# Fitting a minibinder to a bacterial SCP domain

How does a small protein grip a surface that mixes charged side chains with prolines and bare backbone? Arginines and glutamates need polar partners or water, proline rings suit nonpolar neighbors, and glycines offer little beyond their peptide groups. That is the problem posed by this site on an Actinomycetes protein containing a bacterial SCP orthologue domain.

Target sequence: MARPRIDDAEGRAAVRAVTEASSPAAGGDTDAPPPRETLALAVRYTLQLLAETAPGRSVEVRVPPFGAVQLVEGVRHTRGTPPNVVELDAQTFLDIATGGLSWSQASQAGRVRASGSRSDLSALFPLELP

The binder has 85 residues and meets the site with four strands and their loops.

Starting design: DKMRLNLDPGIPVIVEAIEPLFEDRVIMWFTLDGLAVMAYIDEYGNAKWWADGGKTAKDFTKRELKTIKKAIKVGHEVLVRDYLQ

All structures and binding effects here come from prediction, so they are plausible guesses rather than measurements. Each variant makes one or two swaps in the binder and is compared with the current lead, the best design so far.

## The binder's strands and flanking loops

The first variant combines E16D and E19W, and is predicted to bind far worse. On the binder's first strand, E16 only grazes target M1 and R3, while E19 rests against target A2 and hydrogen-bonds to the backbone of R3. The variant has no reliable placement, so either the shorter acid or the bulky indole could be responsible.

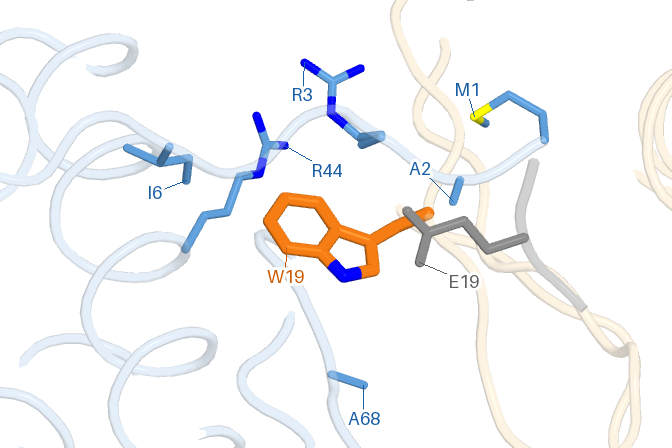
E19W near target M1, A2 and R3, with the old side chain gray, the new one orange and target residues blue. In every panel, a dashed line is a polar contact in that particular model; some don't hold up in repeat predictions, and the text doesn't count them.

I18L with M38S is disfavored by the calculation. Binder I18 makes a backbone hydrogen bond with target M1, which leucine could in principle keep. Binder M38 covers target P64, P65 and G67, a patch that small, polar serine probably suits poorly. The new pose is uncertain, though, and neither swap is tested alone.

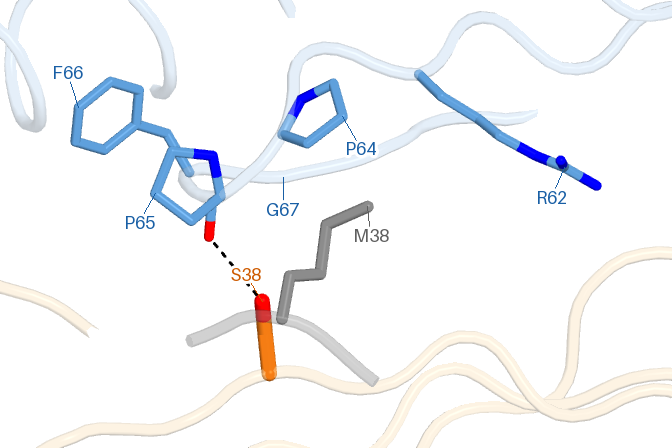
M38S beside target P64, P65 and G67.

Pairing D1R with D24Y leaves the prediction about the same. Binder position 1 stays on the fringe. The new tyrosine still leans on target R79 but loses the aspartate's hydrogen bond to the G80 backbone, and binder E23 lets go of target T78. These loop contacts seem negotiable, and the start remains the lead.

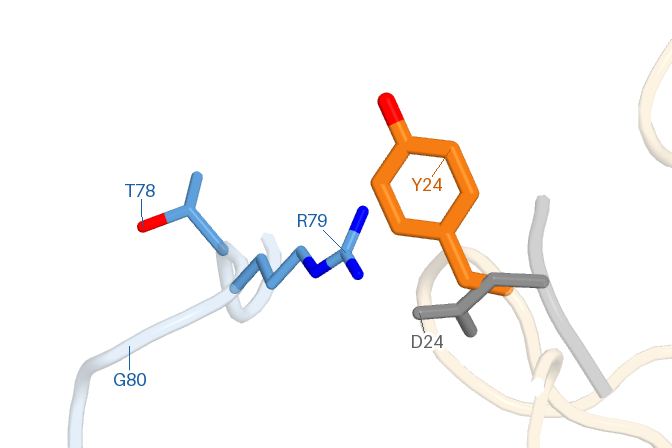
D24Y beside target T78, R79 and G80.

W29E is predicted to bind worse. The binder's tryptophan, on strand two, lies against target R3, F66 and G67 and hydrogen-bonds to the F66 backbone. Glutamate may be costly to strip of water here, but there is no dependable pose to confirm that.

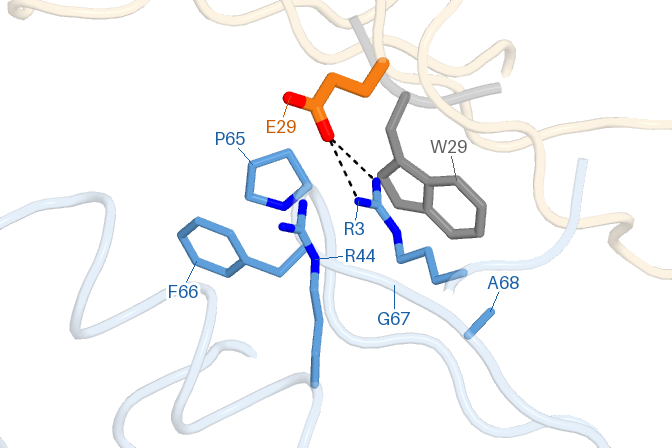
W29E near target R3, F66 and G67.

The calculation disfavors D52W. In a binder loop, D52 forms a salt bridge with target R36 and touches P65. Tryptophan leaves the docking unresolved, plausibly because a large neutral ring cannot replace that charge pair.

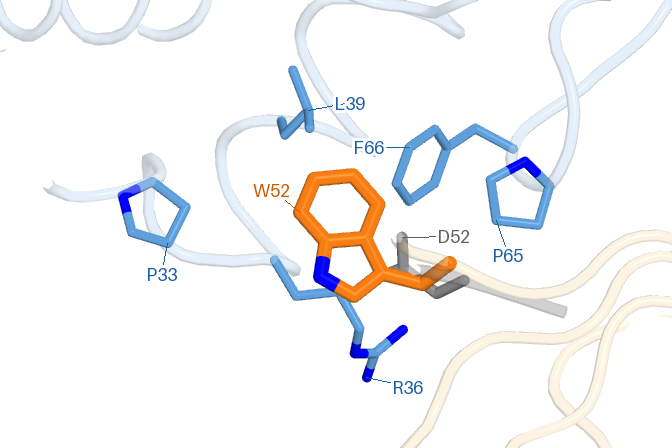
D52W near target R36 and P65.

E16P is predicted to bind far worse. Binder E16 hardly meets the target, so lost contacts explain little. Proline lacks an amide hydrogen and restricts the backbone, so it may distort the strand that runs along the target's N-terminus, although no trustworthy complex emerges.

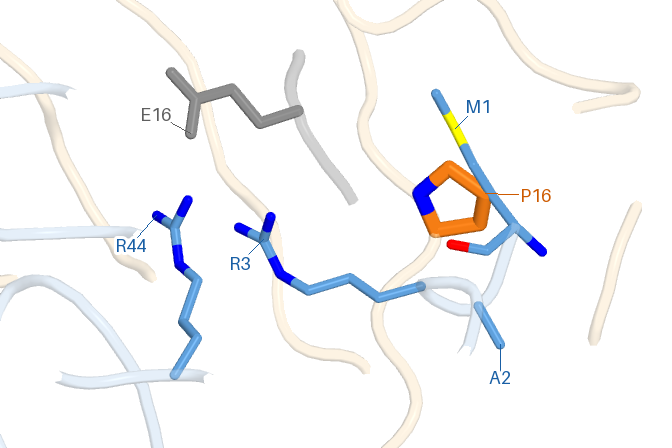
E16P laid onto the earlier design's pose, near target M1, A2 and R3.

## Around the target's E60, R62 and N-terminus

Y40I is favored by the calculation and becomes the current lead. On binder strand three, tyrosine hydrogen-bonds to target E60 and lies against both E60 and R62. Isoleucine keeps only the R62 contact, and binder W50 now reaches that arginine too. Elsewhere, binder F22 gains target R57, while the binder's loop loses hydrogen bonds to target T78 and G80. A compact hydrophobe may fit better along the arginine's carbon chain, even though binder K48 now brings a like charge close.

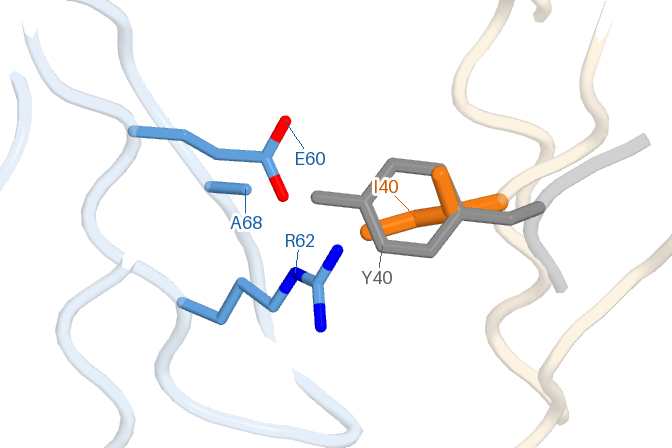
Y40I beside target E60 and R62.

On this new lead, D24H plus M38V is strongly disfavored. The swaps remove the binder's acid beside target R79 and shorten its cover over target P64, P65 and G67. Valine may lack methionine's flexible reach, but the variant cannot be placed with confidence and the two effects cannot be separated.

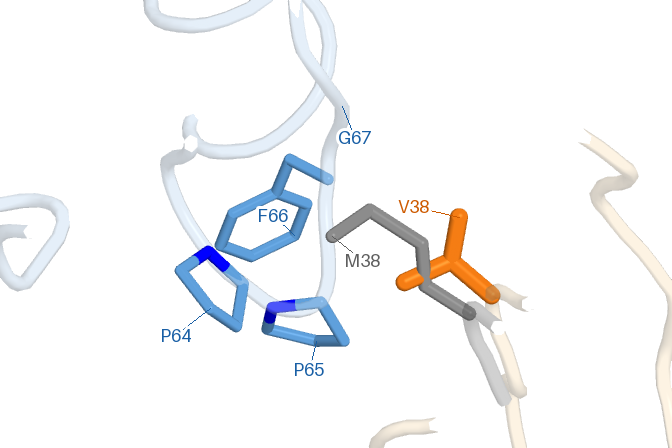
M38V beside target P64, P65 and G67.

E19D together with R25N is predicted to bind worse. Binder D19 still touches target A2 and hydrogen-bonds to the backbone of A2 and R3. Binder R25, however, forms a salt bridge with target E60 in the current lead, and asparagine finds no lasting partner. That lost charge pair is the likelier cause.

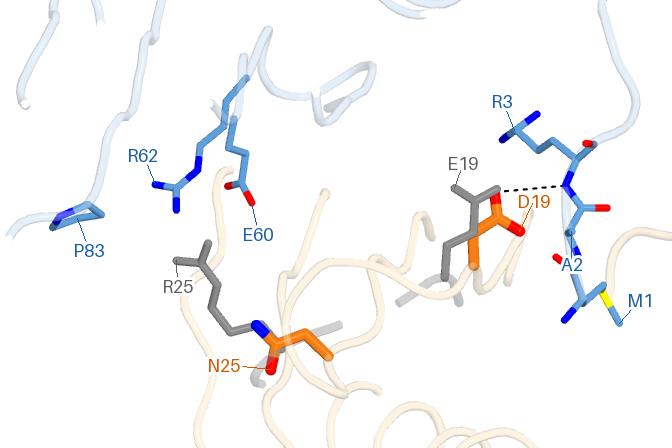
E19D and R25N with target A2, R3, E60 and R62.

Combining E19I and W29D makes little difference to the calculation. Binder I19 gives up the hydrogen bond to the backbone of target R3. Binder D29 loses the ring's contacts with target F66 and G67 but forms a salt bridge with R3, which may compensate. Neither swap is kept.

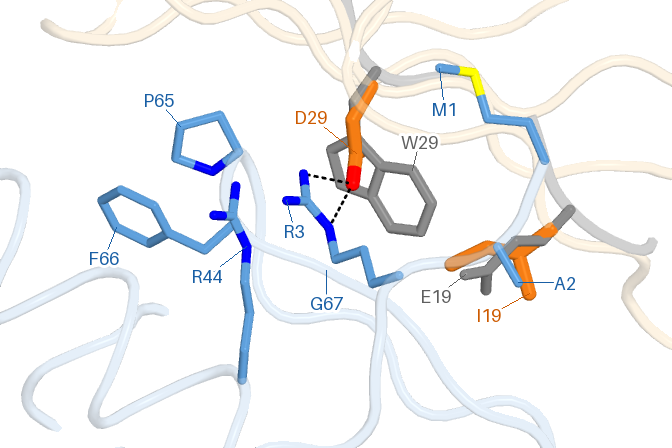
W29D and E19I with target A2, R3, F66 and G67.

E19V alone also comes out about level and is set aside. Valine makes no persistent contact where glutamate meets target A2 and R3, while binder D24 regains its hydrogen bond to target G80. The glutamate's contacts appear dispensable.

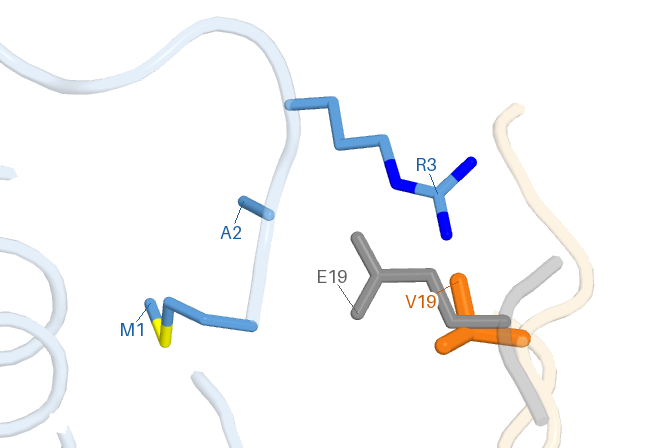
E19V near target M1, A2 and R3.

R25E with I40Y is predicted to bind far worse. One swap turns the binder's partner for target E60 into a like charge, and the other restores the less favored tyrosine beside target R62. Repulsion probably adds to a poorer fit, though no clear pose shows it.

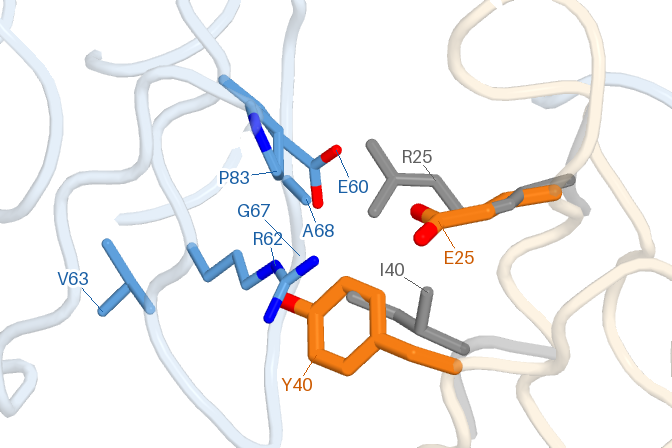
I40Y and R25E near target E60 and R62.

## Side-chain size across the binder's sheet

The double swap W29A and I40A is predicted to bind better and takes over as lead. Binder A29 only skims target R3, and A40 scarcely reaches target R62. Binder F22 picks up target S58, and D24 recovers its hydrogen bond to target G80. These modest gains do not readily explain why shedding so much contact is favored.

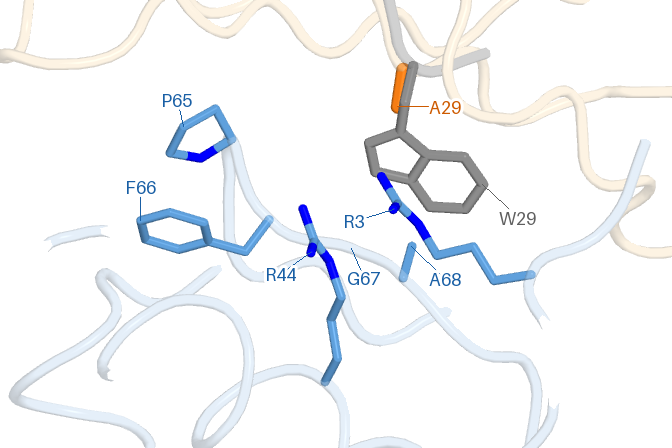
W29A near target R3, F66 and G67.

Next comes A40I, which the calculation favors, making it the current lead. Isoleucine again rests on target R62. Binder F22 and R25 gain target P82 and binder I27 meets target G67, while contacts with target S58, V59 and V69 drop away.

Isoleucine has now beaten both a larger and a smaller residue in single swaps. This design also differs from the earlier Y40I lead only by W29A, so that alanine is favored in its own right, perhaps because it leaves the sheet room to settle.

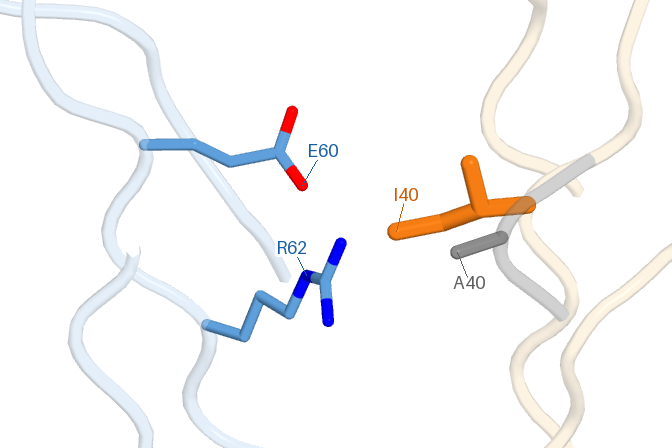
A40I beside target E60 and R62.

F22S is predicted to bind better and is carried forward. At the end of binder strand one, phenylalanine contacts target R57, Q70 and P82, whereas serine merely brushes Q70. Binder L21 shifts from target Q70 to A68 and V69, and binder R25 trades its contact with target P82 for a hydrogen bond to the G80 backbone. Removing the ring seems to let its neighbors sit more comfortably.

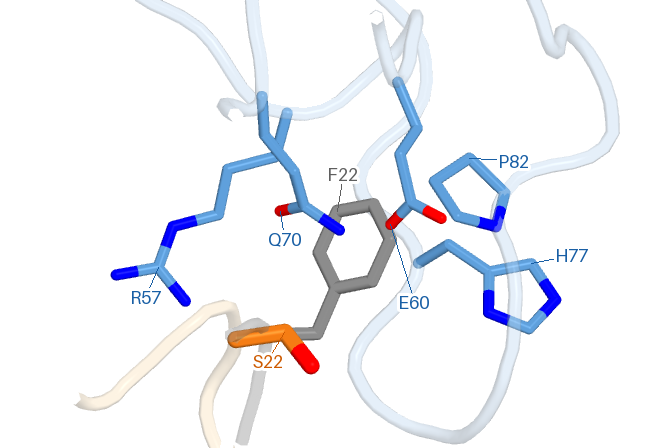
F22S near target R57, Q70 and P82.

## Polar contacts at the target's E87, E60 and R57

D1N with W50Y leaves predicted binding essentially unchanged, and the lead stands. Binder position 1 remains at the edge of contact with target M1. On binder strand four, tyrosine preserves the tryptophan's contact with target P64 and its hydrogen bond to E87, while hydrogen-bonding to R62 instead of lying against it.

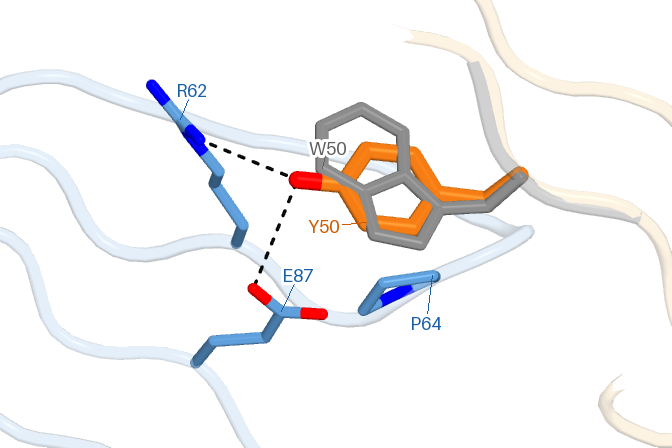
W50Y beside target R62, P64 and E87.

R25Y is disfavored by the calculation. The binder's arginine makes a salt bridge with target E60 and a hydrogen bond to the G80 backbone, despite sitting near positive R62. Tyrosine hydrogen-bonds to target E60 and Q70 and touches G80 and T81, but these neutral contacts apparently cannot replace the charge pair.

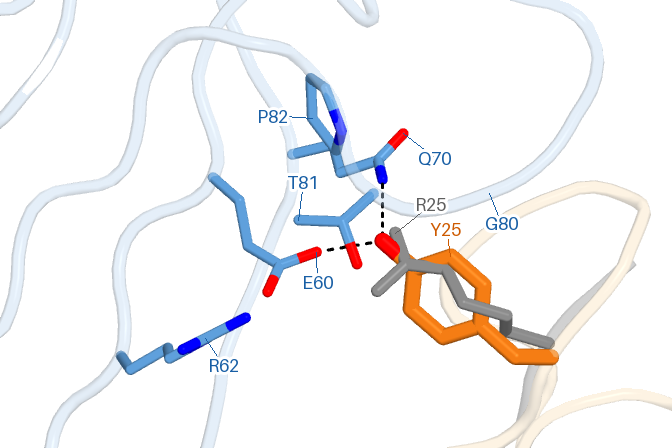
R25Y among target E60, Q70, G80 and T81.

With E23N, the prediction hardly moves. The binder's loop glutamate has only glancing contact with target R57 and T78, whereas asparagine hydrogen-bonds to R57. Meanwhile, binder E19 loses the salt bridge it makes with target R3 in the current lead. The changes may cancel or may both be minor, and the swap is not kept.

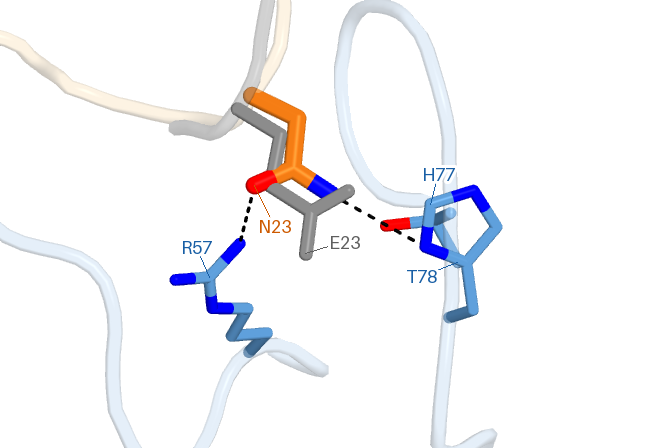
E23N near target R57, H77 and T78.

W50Y by itself is neither favored nor disfavored, so tryptophan stays. Tyrosine again keeps the contacts with target P64 and E87 and hydrogen-bonds to R62. Either aromatic ring, each carrying a hydrogen-bond donor, seems to serve.

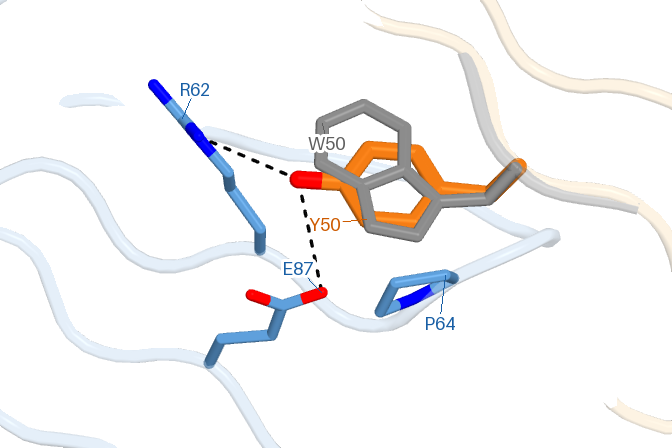
W50Y with target R62, P64 and E87.

## The interface as a whole

The best design overall carries F22S, W29A and Y40I. It is predicted to bind far better than the start, with a confidently modelled interface.

Final design: DKMRLNLDPGIPVIVEAIEPLSEDRVIMAFTLDGLAVMAIIDEYGNAKWWADGGKTAKDFTKRELKTIKKAIKVGHEVLVRDYLQ

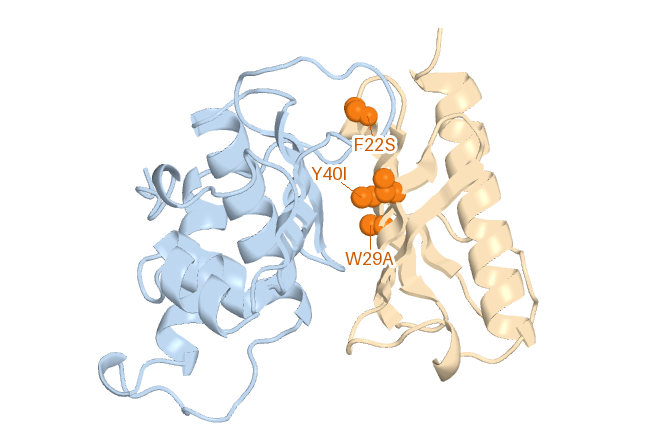
The final complex, with the target pale blue, the binder pale orange and the side chains that differ from the start as orange spheres.

For this target, the predictions favor complementary charges: an arginine at binder position 25 facing target E60, and an aspartate at binder position 52 facing target R36. An aromatic replacement is disfavored at each. They also favor a medium-sized hydrophobe at binder position 40 against target R62, and accept tryptophan or tyrosine at position 50 beside target P64 and E87. Binder M38 looks worth keeping over the target's prolines, although that evidence comes only from paired swaps.

At binder positions 22 and 29, the calculation prefers small residues, serine and alanine, to the original rings despite the direct contacts lost. Positions 1, 19 and 23 tolerate some variation. The predictions argue against proline at binder position 16 and glutamate at 29, and probably against an acid at 25, where it would face the target's own negative charge.